# Design review: a helical minibinder against a cupin protein

The starting design was a 76-residue binder with three helices and a short tail, modelled against an (S)-ureidoglycine aminohydrolase cupin domain-containing protein.

Target sequence: MSRYALAALLSFSVMTAVDAHAETIKPIKASRSDLAGAIFNRADAVKKDEGGETSADVATFTSTDNAYQTGVYRSGPSHEEIKGPHGLPYNEFLYFLSGSVKLTSSDGSVMLVKTGEAVTLPKGWTGHFDTPGYTKLYVTYNPDDRKK

Starting binder: DEEARKEAEELLKEFLELIEELIKNKDDEDKAQELKYKIRKVAHKILQIAAKHPELAPLRRFVLKVFYKYVGKMRR

Co-folded model of the target and the binder:
């Protein structure tokens, strides 16, 4: 019951108060120190805890319609495969703040992307990537995720 | 904050439903990678709410524990 006790507590109905103050939409900045790694100290960072922190992800913005997201991601050494028939579920633009990745597309072609370089992985891409570790700034877009 | 609590409850339901679907489909690598992507996005939203509301720290811990068990790395 302990797992479901947390969910039950969050399910309590509460009266919603109307917010009397309209909020101004503001730009969302990732500072130089954020991009150097300080952003991963945020409480909303999603970190892999196995064998230490081998990855960390901070989403800096997700659009209301859910189709557009920006963020910062850090990975330790890894190998990952993206398999068909659907492949990568989103379009991703990424810029490498540190480290590198080797991208191998399903036809065997190889691309090395290094610090200071950018790459776009189109939705549907299949292949794999190998890295000794990296930090990237990313943008993802998938119109199929759009919420009505 | 009542609006934040309500939103977190809705997102938690979606998160758990996607986890169940991932478990059912974990041998279908193509479907599993699509589900992991969806789970990651919902997890981010929950964690952003929890970061602004200290009373939701247990929710943050639960979501991360389940995420690491079934999804692993965030971007893969």
């Amino acid at each position: 019951m302990s797992r479901y006790a947390l969910a039950a507590l969050l399910s309590f109905s509460v009266m919603t108060a109307v917010d009397a103050h309209a909020e101004t939409i503001k730009p969302i900045k990732a500072s130089r120190s954020d991009l150097a790694g300080a952003i991963f100290n945020r409480a909303d960072a999603v970190k892999k805890d196995e064998g230490g922190e081998t990855s960390a992800d901070v989403a800096t913005f997700t659009s209301t319609d859910n189709a557009y997201q920006t963020g910062v991601y850090r990975s330790g050494p890894s190998h990952e495969e993206i398999k068909g028939p659907h492949g990568l579920p989103y379009n991703e633009f990424l810029y490498f703040l540190s480290g590198s990745v080797k991208l191998t597309s399903s036809d065997g072609s190889v691309m090395l992307v290094k610090t200071g370089e950018a790459v776009t992985l189109p939705k549907g891409w299949t292949g794999h990537f190998d890295t000794p570790g990296y930090t990237k700034l990313y943008v993802t877009y998938n119109p199929d995720d759009r919420k009505k | 904050d009542e609006e934040a609590r309500k939103e977190a409850e809705e997102l938690l339901k979606e998160f758990l439903e996607l986890i169940e679907e991932l478990i059912k489909n974990k041998d279908d690598e193509d479907k599993a990678q699509e589900l992991k992507y969806k789970i990651r996005k919902v997890a981010h939203k929950i964690l952003q709410i929890a970061a602004k509301h200290p009373e939701l720290a247990p929710l943050r811990r639960f979501v991360l524990k389940v995420f690491y068990k079934y999804v692993g790395k965030m971007r893969r």

The binder's second helix stretched from the target's Lys83–Tyr90 loop to its Asp57–Ala59 strand. The third helix covered target Val46 and its neighbours, while the tail reached target Tyr73 and Glu92. All structures and binding effects here were computed, with none measured. Each variant was compared with its parent sequence, the best design up to that point.

## Glutamate 9 to threonine

Binder Glu9, in the first helix, rested against target Leu10. The swap was predicted to be neutral, and the parent sequence was retained. Thr9 found no lasting partner, suggesting that the original contact mattered little.

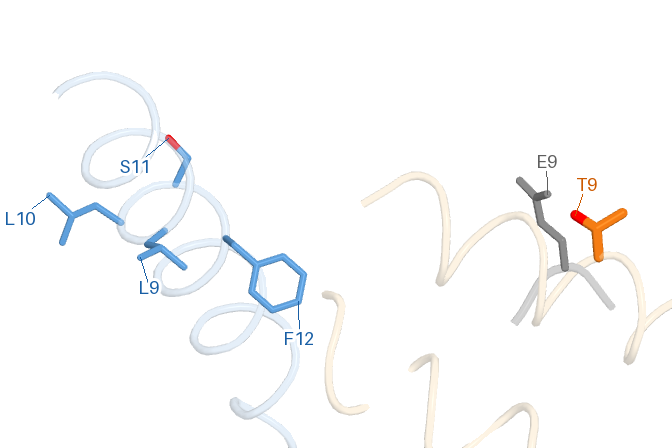
Glutamate 9 to threonine near target Leu10, with the old side chain gray, the new one orange and target residues blue. Dashes in these pictures mark polar contacts in a single prediction; the text counts only contacts that most of the models share.

## Glutamate 3 to lysine, arginine 75 to proline

Binder Glu3 had no stable contact, while Arg75 lay against target Tyr73 and paired with Glu92, close to the positive Lys136. The variant scored above the parent sequence and replaced it. Lys3 stayed unengaged, Pro75 grazed target Tyr73 and Glu80, and the binder shifted, bringing its Lys73 onto target Glu53, Ser55 and Tyr73. Proline may have helped by stiffening the tail, though neither swap was tested alone.

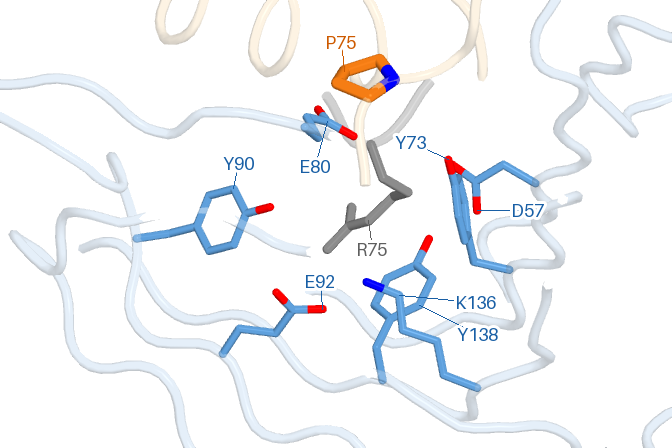
Arginine 75 to proline, with target Tyr73, Glu80, Glu92 and Lys136.

## Aspartate 30 to serine, tyrosine 68 to phenylalanine

Binder Asp30 sat on the target's Gly84–Gly87 turn, and Tyr68 touched target Lys48. The predicted effect was positive, and both swaps were carried forward. Ser30 hydrogen-bonded to the backbone of target Lys83 and His86, while Phe68 spread across target Val46, Lys47, Lys48 and Glu53. A compact hydroxyl group plausibly suited the turn, and a nonpolar ring the valine and lysine stems, but their contributions could not be separated.

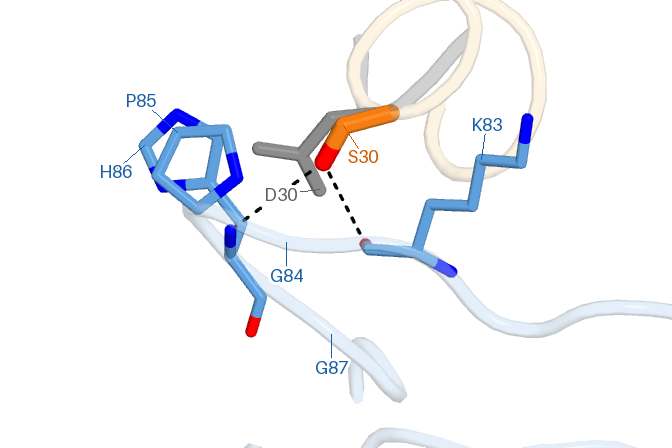
Aspartate 30 to serine beside target Lys83 through Gly87.

## Leucine 64 to tyrosine, phenylalanine 67 to serine

Both original residues pressed on target Val46 from the third helix. This variant scored far below the parent sequence. The binder moved, Tyr64 met target Lys47 instead, Ser67 had no persistent contact, and binder Phe68 also left Val46. Stripping the hydrophobic cover from that valine was the likely cost.

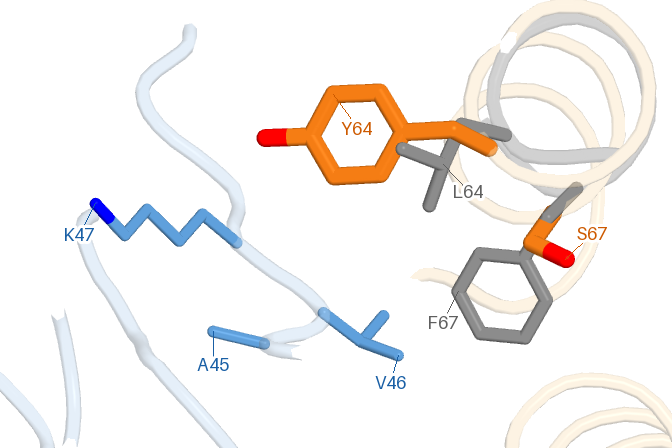
Leucine 64 to tyrosine and phenylalanine 67 to serine near target Val46 and Lys47, with the old binder overlaid on the new pose.

## Leucine 47 to phenylalanine, arginine 76 to alanine

Binder Leu47, in the second helix, touched target Asp44 and Val46; the terminal Arg76 lay on target Glu80 and Phe129 and paired with Glu92. The swaps were predicted to diminish binding. Phe47 kept the same partners, but binder His44 and Leu64 lost Val46, and Ala76 could not form the salt bridge. Crowding, the missing charge or both may have been responsible.

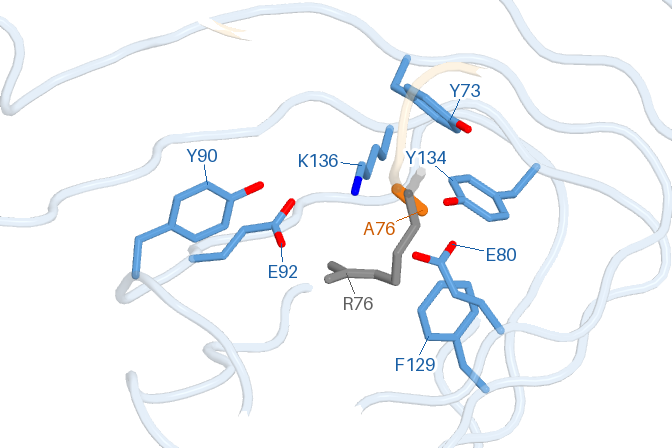
Arginine 76 to alanine among target Glu80, Glu92, Phe129 and Lys136.

## Glutamate 29 to alanine, lysine 41 to tryptophan

On the second helix, Glu29 formed a salt bridge with target Lys83, and Lys41 another with target Asp145. The pair of swaps was predicted to be strongly deleterious. Ala29 still touched Lys83 and Trp41 leaned on target Asn66 and Gln69, but this packing apparently could not replace the charge pairs.

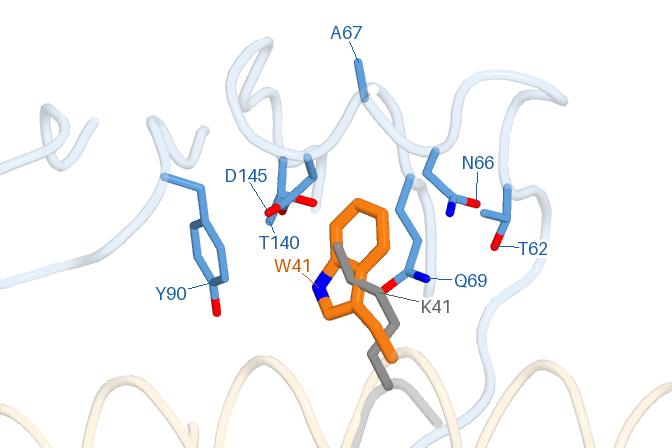
Lysine 41 to tryptophan near target Asn66, Gln69 and Asp145.

## Phenylalanine 68 to tyrosine, methionine 74 to glutamine

Binder Phe68 covered the target's Val46 loop, and the tail's Met74 nestled among target Val46, Ser55, Asp57 and Tyr73. The predicted effect was sharply negative. Tyr68 hydrogen-bonded to the target's Lys47 backbone and Gln74 to its Asp57, but neither touched Val46. Polar bonds seemed a poor exchange for nonpolar packing here.

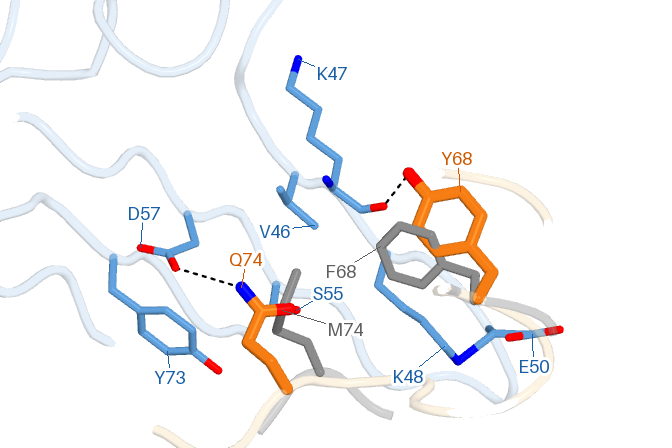
Methionine 74 to glutamine and phenylalanine 68 to tyrosine, with target Val46, Lys47 and Asp57.

## Tyrosine 37 to phenylalanine

Binder Tyr37, on the second helix, lay against target Pro89 and Tyr90. Without its hydroxyl, the variant scored far below the parent sequence. Phe37 kept only Tyr90, and binder His44 and Leu64 lost target Val46. The hydroxyl may have helped seat the helix, but it had no steady hydrogen bond in the parent sequence, leaving the size of the drop unexplained.

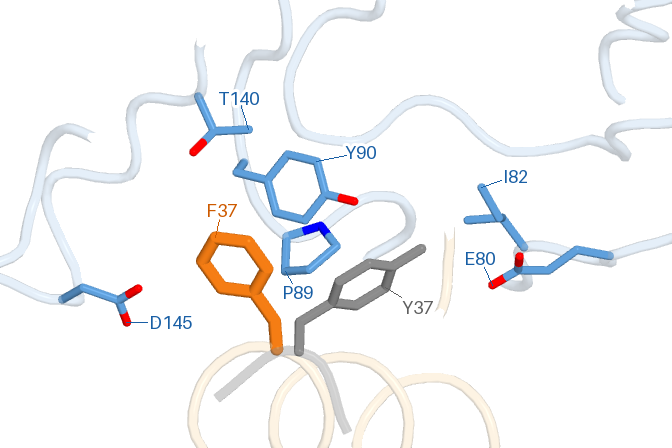
Tyrosine 37 to phenylalanine beside target Pro89 and Tyr90.

## Phenylalanine 15 to tyrosine

Binder Phe15, in the first helix, had no regular contact with the target. The swap was predicted to be deleterious. Tyr15 had none either, though several contacts elsewhere changed. Nothing direct explained the result; the hydroxyl might have disturbed the binder's own packing.

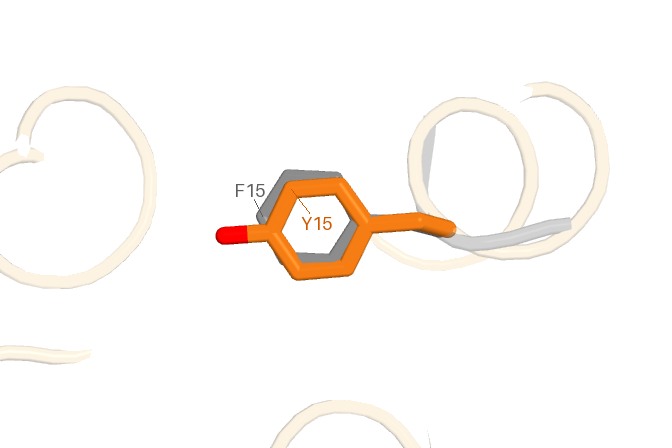
Phenylalanine 15 to tyrosine, with the old binder overlaid on the new pose and no target residue near enough to draw.

## Glutamate 34 to lysine, leucine 47 to phenylalanine

Along the second helix, Glu34 brushed target Pro89, and Leu47 met target Asp44 and Val46. The variant scored below the parent sequence. Lys34 remained peripheral and Phe47 kept leucine's partners, while binder His44 and Leu64 again lost Val46. That repetition suggested crowding by the ring, although Phe47 was never tested alone.

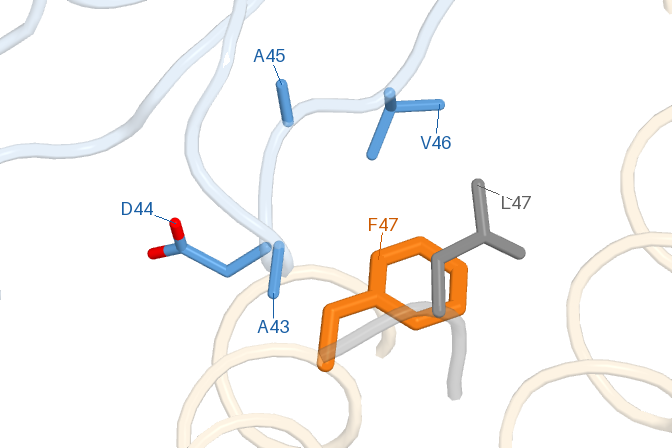
Leucine 47 to phenylalanine near target Asp44 and Val46.

## Alanine 51 to leucine, leucine 64 to lysine

Binder Ala51, on the second helix, touched target Ala43, and Leu64 touched target Val46. The predicted effect was negative. In a shifted pose, Leu51 only skimmed target Arg42–Asp44, while Lys64 left the valine to bond with the backbone of target Ala43 and Ala45. Reduced packing at either position could have accounted for the decline.

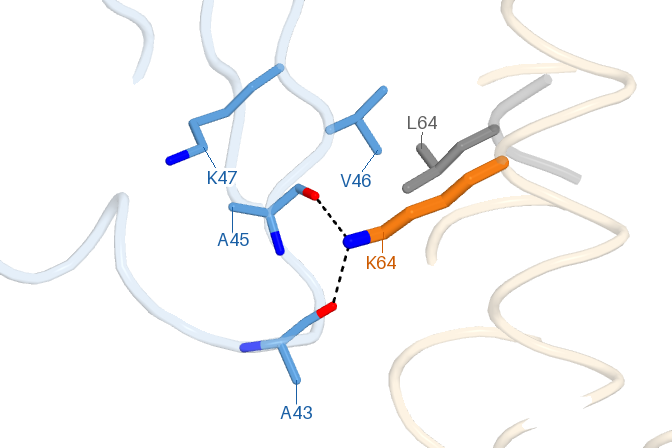
Leucine 64 to lysine, with target Ala43, Ala45 and Val46.

## Arginine 60 to serine, phenylalanine 67 to tryptophan

From the third helix, Arg60 hydrogen-bonded to the target's Ala43 backbone, and Phe67 rested on its Val46. Together the swaps were predicted to diminish binding greatly. Neither replacement held a contact. Serine was probably too short to reach, and tryptophan perhaps too bulky to fit.

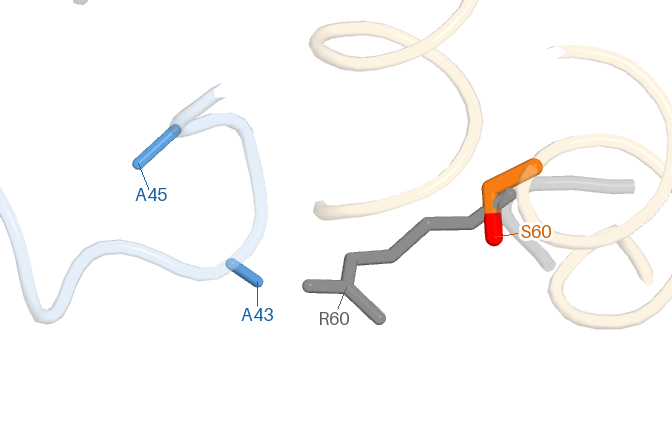
Arginine 60 to serine near target Ala43 and Ala45.

## Leucine 64 to tyrosine, phenylalanine 68 to glutamine

Binder Leu64 and Phe68 both helped enclose target Val46. Their replacement was predicted to be highly deleterious. Both new side chains bonded to the target's Lys47 backbone, the binder shifted, and its Leu47 and Met74 also left Val46. Once more, added hydrogen bonds apparently failed to compensate for uncovering the valine.

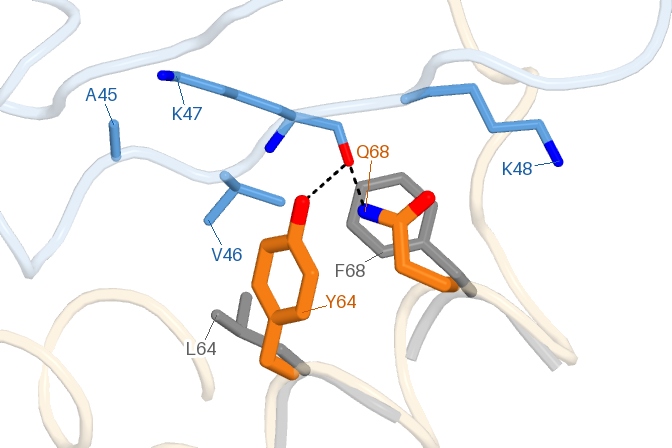
Phenylalanine 68 to glutamine and leucine 64 to tyrosine near target Val46 through Lys48, with the old binder overlaid on the new pose.

## Serine 30 to threonine, phenylalanine 68 to isoleucine

Binder Ser30 held the backbone of target Lys83 and His86, while Phe68 spanned target Val46–Lys48 and Glu53. This combination scored below the parent sequence. Thr30 bonded to target Gly84 instead, and Ile68 reached only Lys48. Side chains that branch near the backbone may have fitted either site less well.

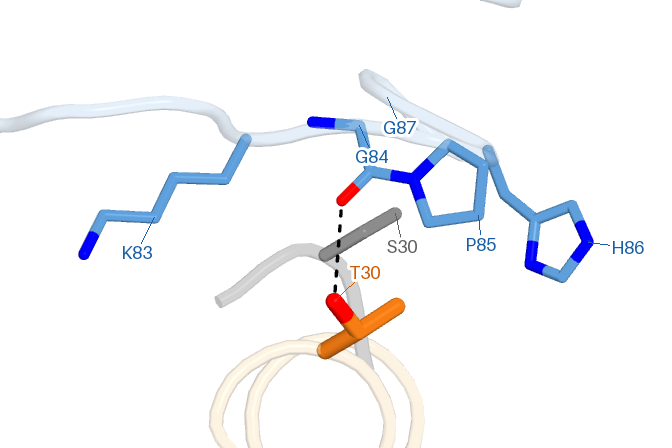
Serine 30 to threonine beside target Lys83, Gly84 and His86.

## Glutamine 33 to tyrosine, lysine 41 to histidine

Binder Gln33 touched target Ile82 and bonded to the Gly87 backbone; Lys41 engaged target Asp145 and the Asn66 backbone. The predicted effect was strongly negative. The pose changed, with Tyr33 on target Ile82 and Pro89, and His41 on target Gln69. Histidine is mostly uncharged, so losing the Asp145 salt bridge was again a plausible contributor.

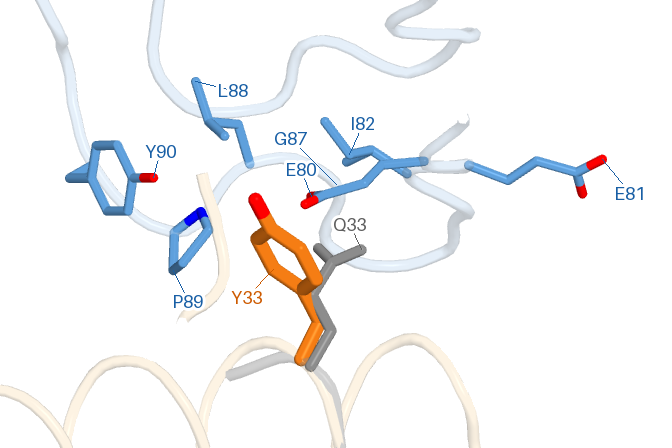
Glutamine 33 to tyrosine among target Ile82, Gly87 and Pro89.

## Alanine 51 to methionine, leucine 64 to methionine

Binder Ala51 and Leu64 sat against target Ala43 and Val46, respectively. The methionines were predicted to diminish binding. Both preserved those contacts and Met51 added target Asp44, but binder Leu47 slipped off Val46. The cause was unclear, though longer, more flexible chains may have packed less snugly.

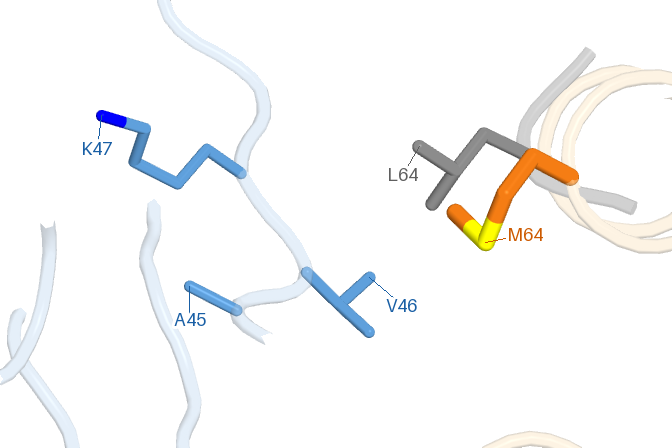
Leucine 64 to methionine near target Val46.

## Proline 75 to glycine

Binder Pro75 made only glancing contact with target Tyr73 and Glu80. The glycine variant scored far below the parent sequence. Gly75 did gain a backbone hydrogen bond to Tyr73, so proline's value probably lay in restraining the tail, which glycine would leave flexible.

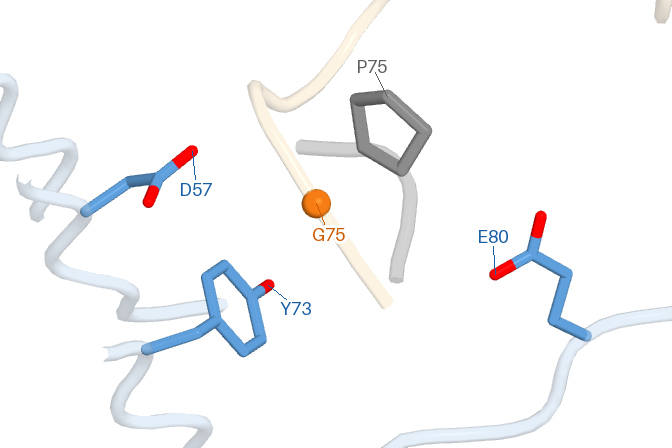
Proline 75 to glycine, with target Asp57, Tyr73 and Glu80.

## Arginine 40 to lysine

Binder Arg40, on the second helix, lay against target Asp57 and formed a salt bridge with it. The swap was predicted to boost binding and was kept. Lys40 preserved both interactions, while binder Met74 gained target Ala56 and lost a backbone bond to Tyr73. The smaller charged group may have fitted more easily, though the contacts offered little explanation.

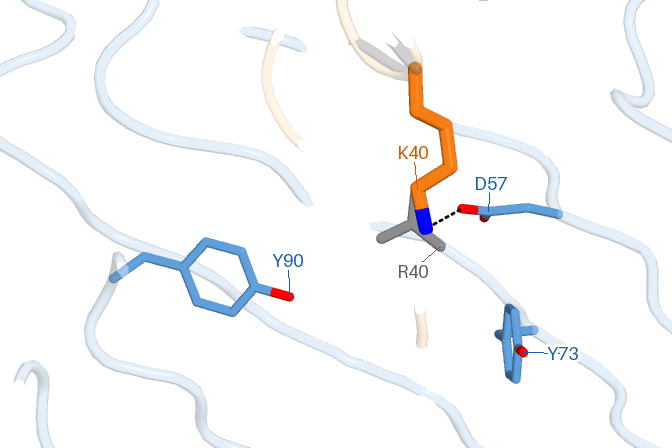
Arginine 40 to lysine near target Asp57, Tyr73 and Tyr90.

## The resulting design and what this target wants

The Lys40 variant was the best overall, scoring far above the starting design with a confidently modelled interface. It carried glutamate 3 to lysine, aspartate 30 to serine, arginine 40 to lysine, tyrosine 68 to phenylalanine and arginine 75 to proline.

Final binder: DEKARKEAEELLKEFLELIEELIKNKDDESKAQELKYKIKKVAHKILQIAAKHPELAPLRRFVLKVFFKYVGKMPR

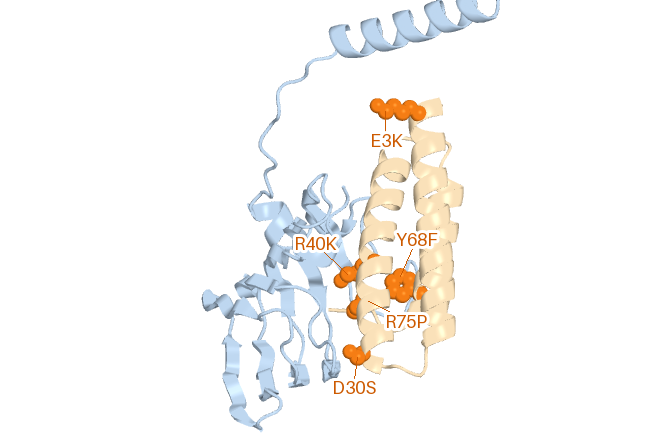
The final complex, with the target pale blue, the binder pale orange and side chains changed from the start as orange spheres.

The predictions favored a close, largely nonpolar enclosure of target Val46 by binder His44, Leu47, Leu64, Phe67, Phe68 and Met74. Around it they favored complementary charges: binder Glu29, Lys40, Lys41 and Arg76 facing target Lys83, Asp57, Asp145 and Glu92, respectively. A small serine at binder position 30 and a long arginine at 60 reached the target's backbone. Much of this evidence came from paired swaps; single swaps supported phenylalanine at 15, tyrosine at 37, lysine at 40 and a rigid proline at 75.

The predictions argued against polar or bulkier replacements around target Val46, removal of those salt bridges, and a flexible tail, even when the swap brought a new hydrogen bond.